Biochemist: What are the two sequences?

Structural biologist: The target is Low temperature requirement C protein from Bacillota, possibly just one domain of it: MTERQMNEVEKKARDWLVERGVTIDDIAELVYFLQVKYHPDLQLEVCKDNVDKVLRKREVQNAIITGIQLDVLAEKKLLEDPLQGIIDRDEGLYG

The starting design is an 83-residue minibinder with four helices: SFKKFVKKHLKNIRDRIKLMLVMLTDFYLISKEEEDDEEFKKVVSKVMAPTLSGISLKEFMELAEKFTEEQNKKFKKKKKKKQ

This is the structural model for those sequences.
Amino acid sequence: MTERQMNEVEKKARDWLVERGVTIDDIAELVYFLQVKYHPDLQLEVCKDNVDKVLRKREVQNAIITGIQLDVLAEKKLLEDPLQGIIDRDEGLYG
Amino acid sequence: SFKKFVKKHLKNIRDRIKLMLVMLTDFYLISKEEEDDEEFKKVVSKVMAPTLSGISLKEFMELAEKFTEEQNKKFKKKKKKKQ
Repeated sequence: MTERQMNEVEKKARDWLVERGVTIDDIAELVYFLQVKYHPDLQLEVCKDNVDKVLRKREVQNAIITGIQLDVLAEKKLLEDPLQGIIDRDEGLYG
Repeated sequence: SFKKFVKKHLKNIRDRIKLMLVMLTDFYLISKEEEDDEEFKKVVSKVMAPTLSGISLKEFMELAEKFTEEQNKKFKKKKKKKQ
């Protein structure tokens, strides 16, 4: 059996998504919702497979880590203004 | 509709990350057979800016819907040719 090793950046990005409540299933459902009218034979499992493949790309992993750090710091009120204020107002716009 | 669905489910900065991944997966799903890694990187850069930028979540949601529509238009002609 050959062993496959997930690099540390990918593992971190995936773990942080889960810790922040963002799941592959949630993303795949949104992808399916957007695409099914253009591709009527599309299956949810295909969407899940494609989310997983996108998560394997380093540029995606870097974007996830950056965004989640921003999310965490914003929740802790550790960002400097004006960025902290911008994010606080954005989160309040929907209720 | 997409706007109603997104408003119901996207309310904070982590939802921007979720929407980013939706847009990138949409692009990957539509184009992966026909685009190379450099085109994917360009799309990541375009999506990254509004994910982390000062535009509102509402504006980002509208961009995502427009992006999805435009990508499907580009590739719809090729798919319909086979049907």

Biochemist: What is the site like?

Structural biologist: It is mostly helical. Hydrophobic target residues such as L17, I27, L30, V31 and I64 are flanked by polar ones such as Q35, K57, E59 and D71. The binder's helix 2 runs across the site, with its other helices alongside. All the structures and effects on binding here are computed, with nothing measured at the bench.

Biochemist: Start with the binder mutations K32→M + F75→Y.

Structural biologist: The modelled interface is essentially unchanged, so the starting design remains the parent sequence. Loop position 32 only grazes target N50 with either side chain. In helix 4, tyrosine reaches target H39 where phenylalanine has no lasting partner, but brings no evident benefit.

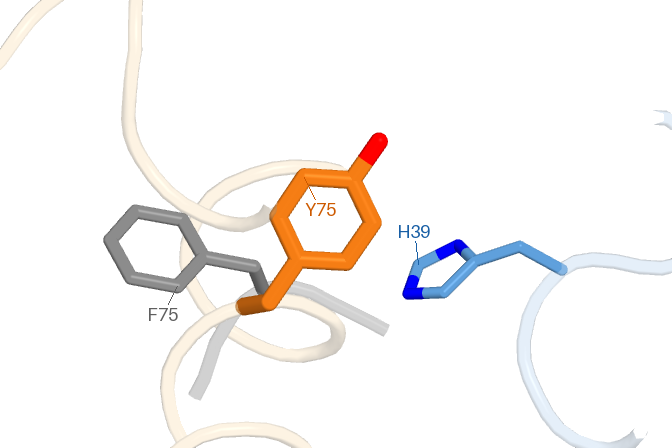
F75→Y beside target H39, with the old side chain gray, the new one orange and target residues blue. In every panel, a dashed line is a polar contact in that particular model; the description keeps to bonds found in a majority of the models.

Biochemist: What about H9→K + T51→Y?

Structural biologist: The modelled interface improves greatly, and this variant becomes the parent sequence. Neither old residue holds a contact. Now K9, in helix 1, forms a salt bridge with target E29, while Y51, in helix 3, lies against target G67 and D71 and hydrogen-bonds to the glycine backbone and the aspartate. Glycine's lack of a side chain probably leaves room for the ring. Some salt bridges disappear elsewhere, and either mutation could be driving the gain.

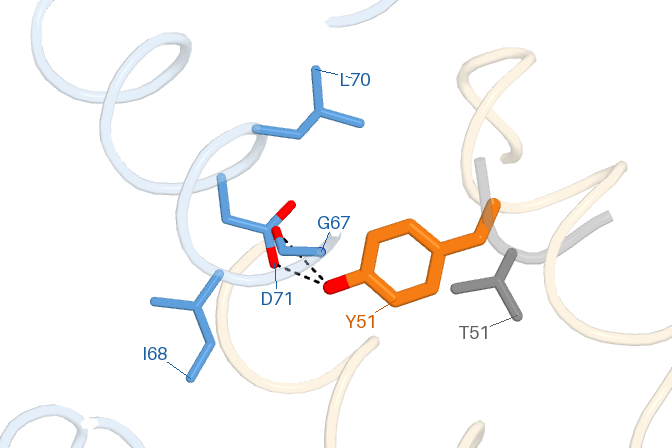
T51→Y with target G67, I68, L70 and D71.

Biochemist: And D26→S + E35→Y on top of that?

Structural biologist: This pair improves the modelled interface and joins the parent sequence. In helix 2, serine keeps aspartate's hydrogen bond to target Q35 with less bulk and no charge. Loop residue 35, previously unengaged, now hydrogen-bonds to target K57, which loses its salt bridge with binder D37. Either change could be responsible.

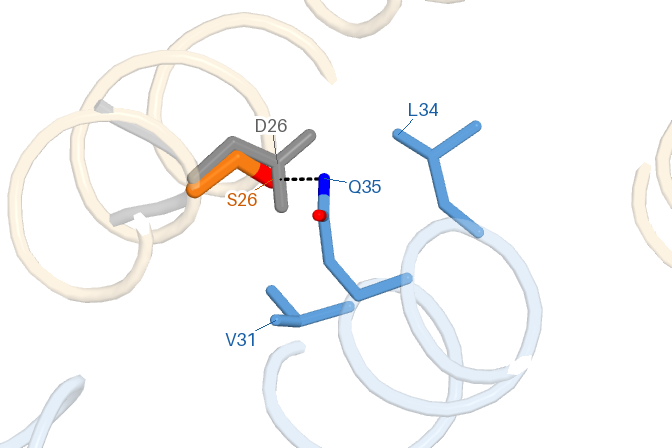
D26→S with target V31, L34 and Q35.

Biochemist: How does L21→F + T25→I fare?

Structural biologist: The modelled interface deteriorates sharply, and the parent sequence stays. In helix 2, L21 nestles among target L17, I27 and I64, and T25 meets target V31, N50 and V51. The replacements keep those neighbours and add others, so lost contacts are no explanation. The extra bulk may crowd a snug site.

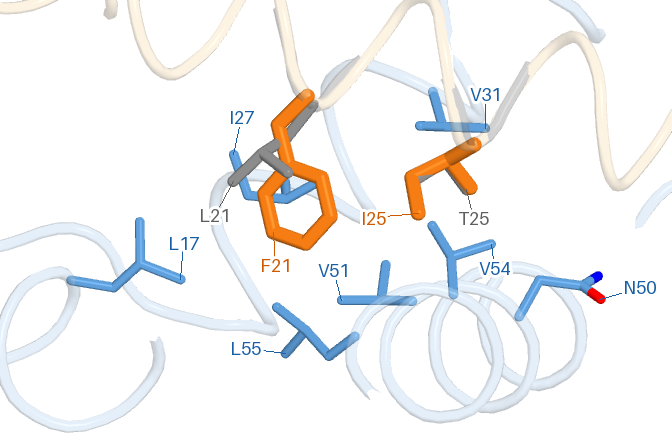
L21→F + T25→I with target L17, I27, V31, N50, V51, V54 and L55.

Biochemist: What happens with R16→Q + N72→F?

Structural biologist: There is a large deterioration in the modelled interface. In the parent sequence, R16 of helix 2 pairs with target D71, a salt bridge that neutral glutamine cannot make. In helix 4, phenylalanine still leans on target Y38 but lacks asparagine's hydrogen bonds to target Q35 and H39. Both polar losses may matter.

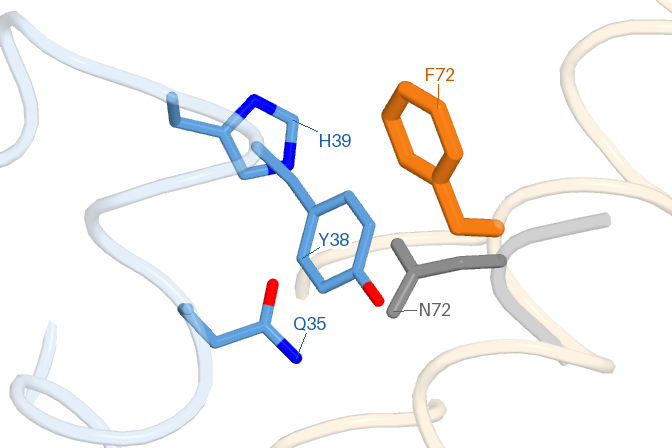
N72→F with target Q35, Y38 and H39.

Biochemist: And K18→F + K41→R?

Structural biologist: The modelled interface deteriorates heavily. K18, in helix 2, rests against target V22 and I27, and phenylalanine extends that to target D26 and L30. In helix 3, arginine adds a salt bridge to lysine's existing contact with target E59. These local gains leave the outcome unexplained, though binder Y51 loses its packing against target D71.

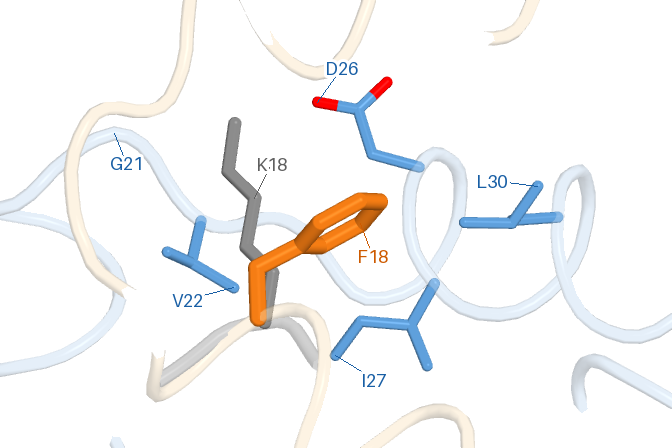
K18→F with target G21, V22, D26, I27 and L30.

Biochemist: What does K18→I + F40→M do?

Structural biologist: It makes the modelled interface deteriorate, though less steeply. Isoleucine keeps target V22 but misses I27. In helix 3, F40 spreads across target K57, E59 and V60, whereas methionine meets only E59. Reduced coverage at either position could account for it.

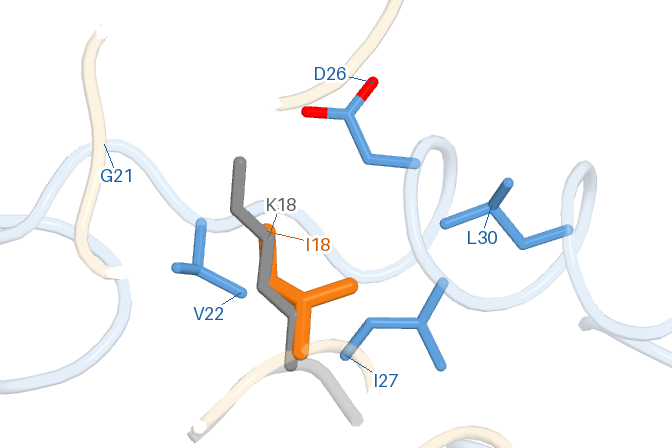
K18→I with target G21, V22, D26, I27 and L30.

Biochemist: How about F2→P + I17→Y?

Structural biologist: The modelled interface deteriorates substantially. In helix 1, proline retains phenylalanine's contact with target F33 but drops L34. In helix 2, I17 touches target I68, while tyrosine also hydrogen-bonds to target D71 and the G67 and I68 backbone. Binder R16 loses its salt bridge to D71 and Y51 its packing there, so the newcomer may be competing for an occupied patch.

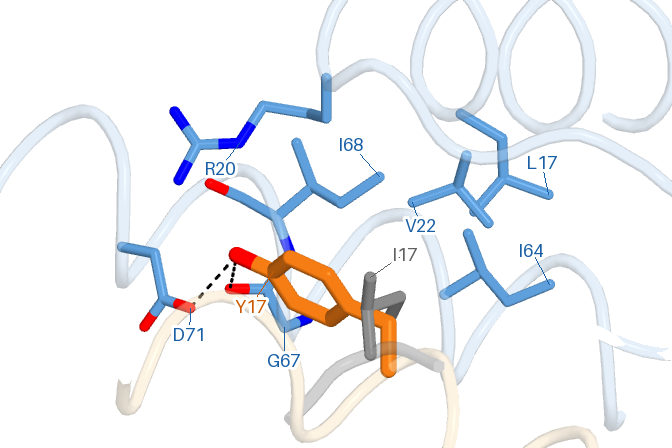
I17→Y with target L17, R20, V22, I64, G67, I68 and D71.

Biochemist: And F40→Y + E65→Q?

Structural biologist: The modelled interface holds about level, and the parent sequence is kept. Tyrosine covers target K57, E59 and V60 as phenylalanine does, suggesting that either ring serves. In helix 4, glutamine gives up only a glancing contact with target L34.

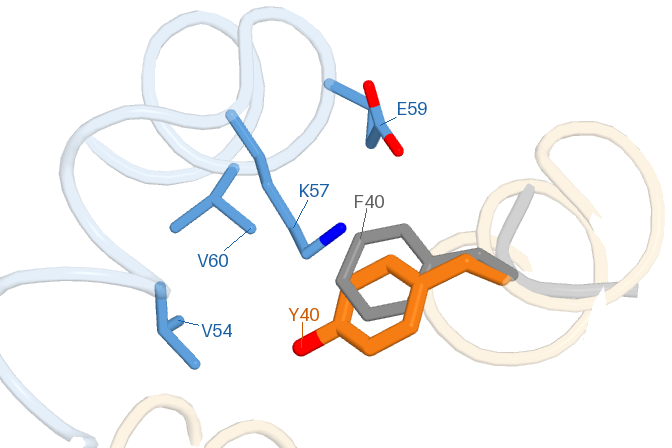
F40→Y with target V54, K57, E59 and V60.

Biochemist: What comes of S26→D + Y35→P?

Structural biologist: A marked deterioration of the modelled interface. The restored aspartate still hydrogen-bonds to target Q35 and regains its packing there, but proline cannot supply tyrosine's hydrogen bond to target K57. It may also distort the loop, although the returning charge at 26 could contribute.

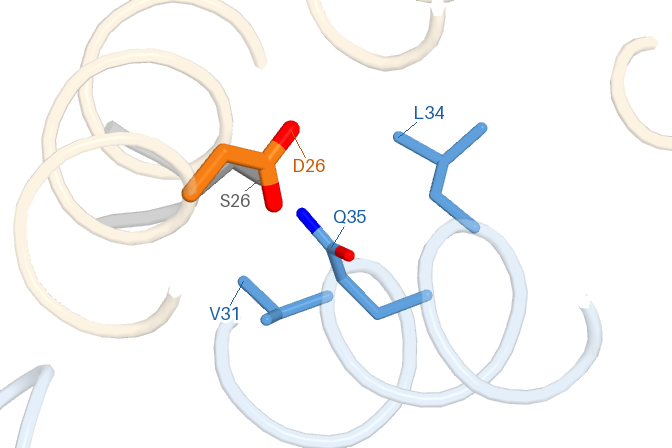
S26→D with target V31, L34 and Q35.

Biochemist: What about L29→E + Y51→Q?

Structural biologist: The modelled interface deteriorates a great deal. L29, in helix 2, sits against target H39 and L42, and glutamate trades these for a hydrogen bond to target N50. Glutamine merely brushes target G67, losing tyrosine's hydrogen bonds and its packing against target L70 and D71. The polar replacements probably compensate poorly for the lost packing.

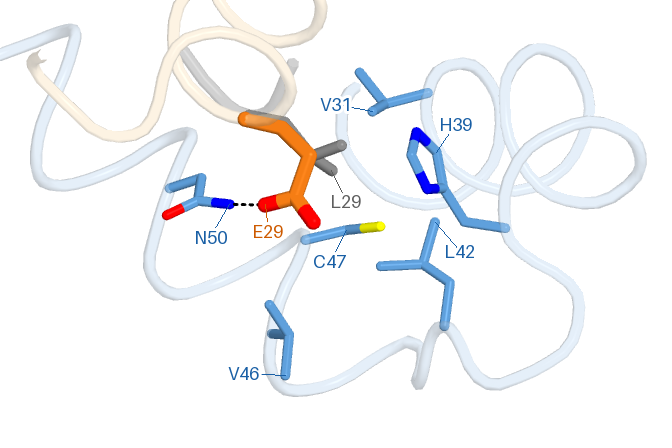
L29→E with target V31, H39, L42, V46, C47 and N50.

Biochemist: And K18→L + L21→K?

Structural biologist: The modelled interface deteriorates severely, and the binder shifts position. Lysine at 21 loses leucine's hydrophobic partners, while residue 18 moves from target V22 and I27 over to I68. The cost of burying a charge at 21 is a plausible cause, though it is not isolated.

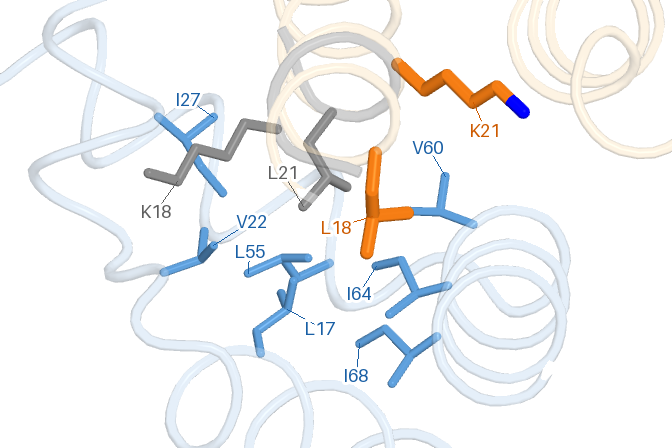
K18→L + L21→K with target L17, V22, I27, L55, V60, I64 and I68.

Biochemist: How does K18→H + F40→R do?

Structural biologist: Here the modelled interface deteriorates strongly. Histidine touches target V22 but not I27. Arginine forms a salt bridge with target E59, yet gives up the ring's spread over target K57, E59 and V60. Broad coverage seems to suit that surface better than charge pairing, though the change at 18 clouds the comparison.

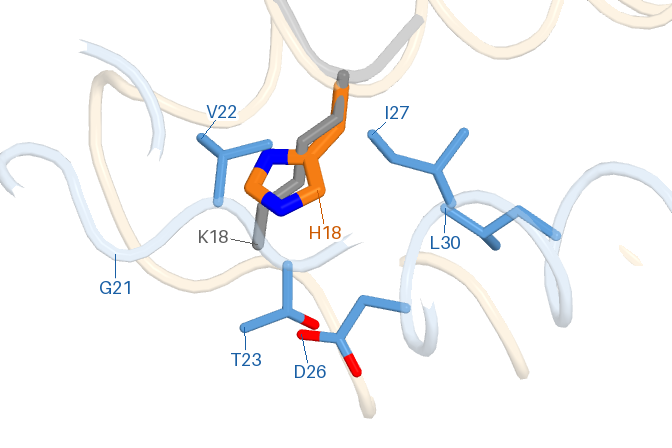
K18→H with target G21, V22, T23, D26, I27 and L30.

Biochemist: And L29→V + F40→P?

Structural biologist: The modelled interface suffers a major deterioration. The shorter valine keeps target L42 but exchanges H39 for N50. Proline loses all the ring's contacts and, lacking a backbone amide hydrogen, may disturb helix 3.

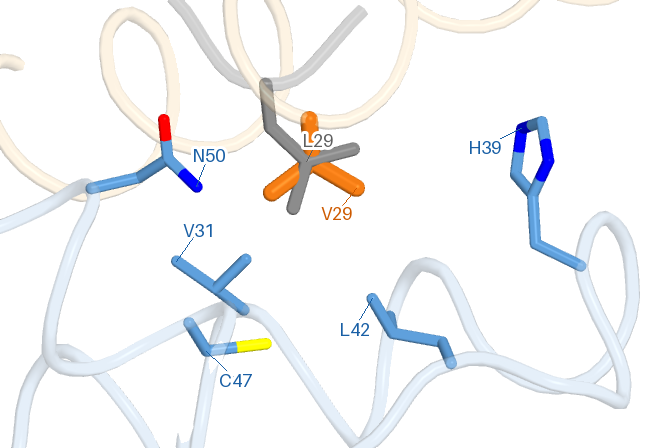
L29→V with target V31, H39, L42, C47 and N50.

Biochemist: What is the effect of N12→I + L21→G?

Structural biologist: The modelled interface deteriorates considerably. Loop position 12 goes from unengaged to skimming target E91 and Y94. Glycine at 21 leaves nothing to fill the space among target L17, I27 and I64 and tends to loosen helices, making it the likelier cause.

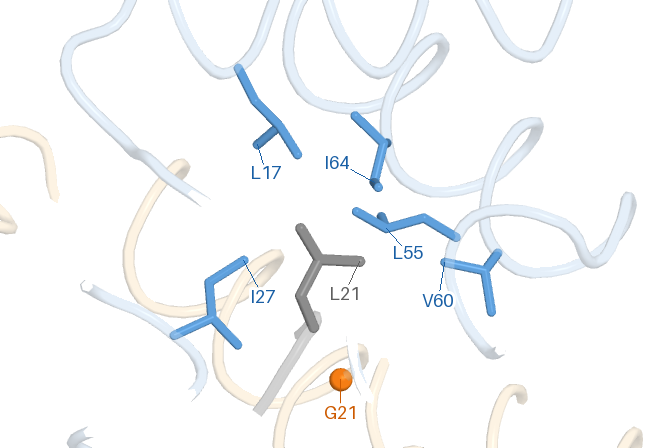
L21→G with target L17, I27, L55, V60 and I64.

Biochemist: And R16→A + Y35→I?

Structural biologist: They cause a steep deterioration in the modelled interface. Alanine forfeits the salt bridge to target D71, and isoleucine the hydrogen bond to target K57. Binder Y51 also loses its hydrogen bonds, so R16 may help to organise the patch around D71.

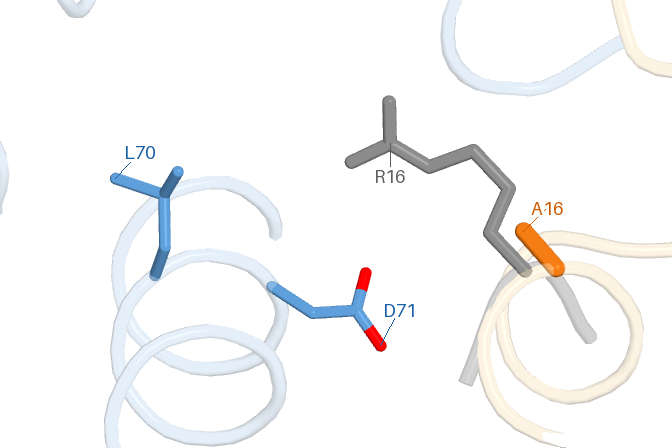
R16→A with target L70 and D71.

Biochemist: What about Y35→E + Y51→T?

Structural biologist: With these starting residues back, the modelled interface deteriorates sharply. Neither holds onto the target, so the hydrogen bond to target K57 and the contacts around target G67 and D71 vanish. Binder K9 and S26 remain, suggesting that they cannot sustain the earlier gains without at least one of the tyrosines.

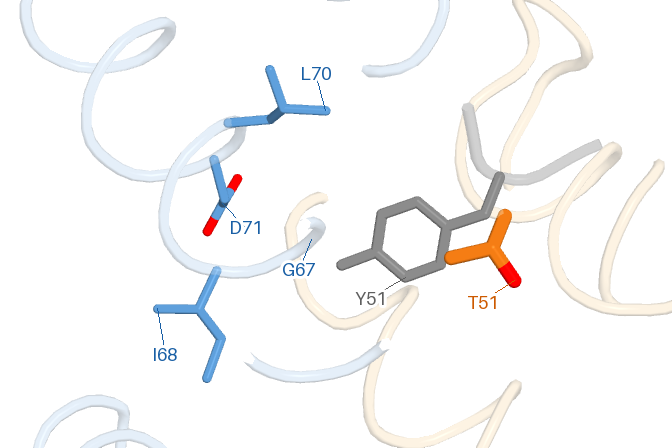
Y51→T with target G67, I68, L70 and D71.

Biochemist: And K11→H + K58→R?

Structural biologist: The modelled interface shows no appreciable change, and the parent sequence stands. Neither loop position 11 nor position 58 in helix 4 engages the target before or after, which probably explains the tolerance.

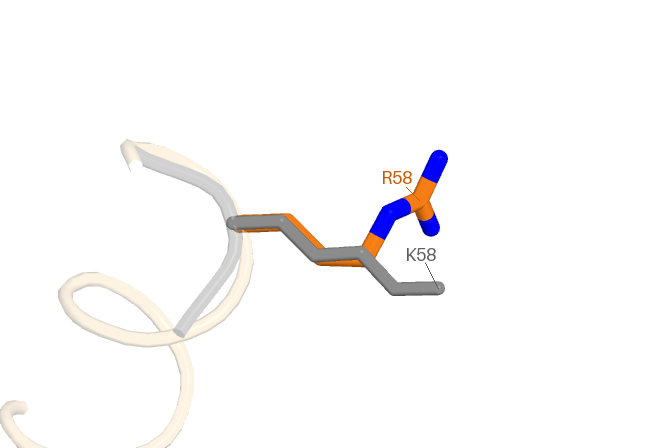
K58→R, with no target residue near enough to be drawn.

Biochemist: Which design comes out best overall?

Structural biologist: The one carrying H9→K + D26→S + E35→Y + T51→Y. Its modelled interface improves greatly on the start and is predicted with confidence: SFKKFVKKKLKNIRDRIKLMLVMLTSFYLISKEEYDDEEFKKVVSKVMAPYLSGISLKEFMELAEKFTEEQNKKFKKKKKKKQ

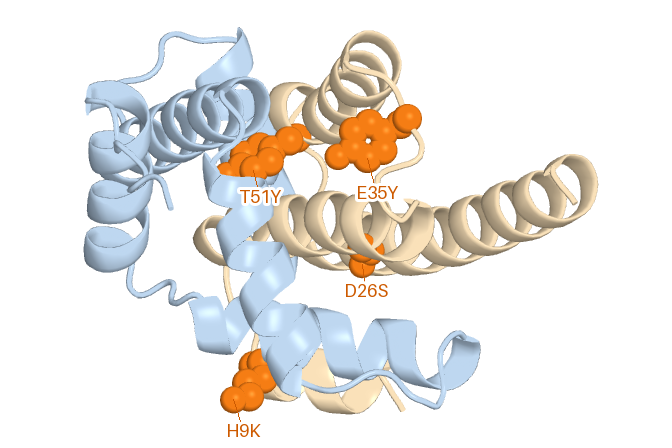
The whole final complex, with the target pale blue, the binder pale orange and side chains that differ from the start as orange spheres.

Biochemist: So what does this target want from a binder?

Structural biologist: The predictions favor a closely fitted hydrophobic centre with well-placed polar contacts around it, though paired mutations make each position's role an inference. On binder helix 2, that means leucine at 21 against target L17, I27 and I64, a compact threonine at 25, and leucine at 29 against target H39 and L42. Lysine is favored at 18, since every variant replacing it fares worse. Position 40 suits phenylalanine or tyrosine across target K57, E59 and V60, and binder F2 and F5 cover target L30, F33 and L34.

Around that centre, the predictions favor binder Y51 over target G67, sharing D71 with binder R16, and binder Y35 bonded to target K57. Binder S26 and N72 hydrogen-bond to target Q35, and binder K9 pairs with target E29.

They disfavor extra bulk, charge or glycine at 21, glutamate or valine at 29, a competing tyrosine at 17, proline at 2, 35 or 40, and stripping the polar contacts from 16, 35, 51 or 72. Adding contacts is no guarantee of stronger predicted binding, especially when established ones are displaced.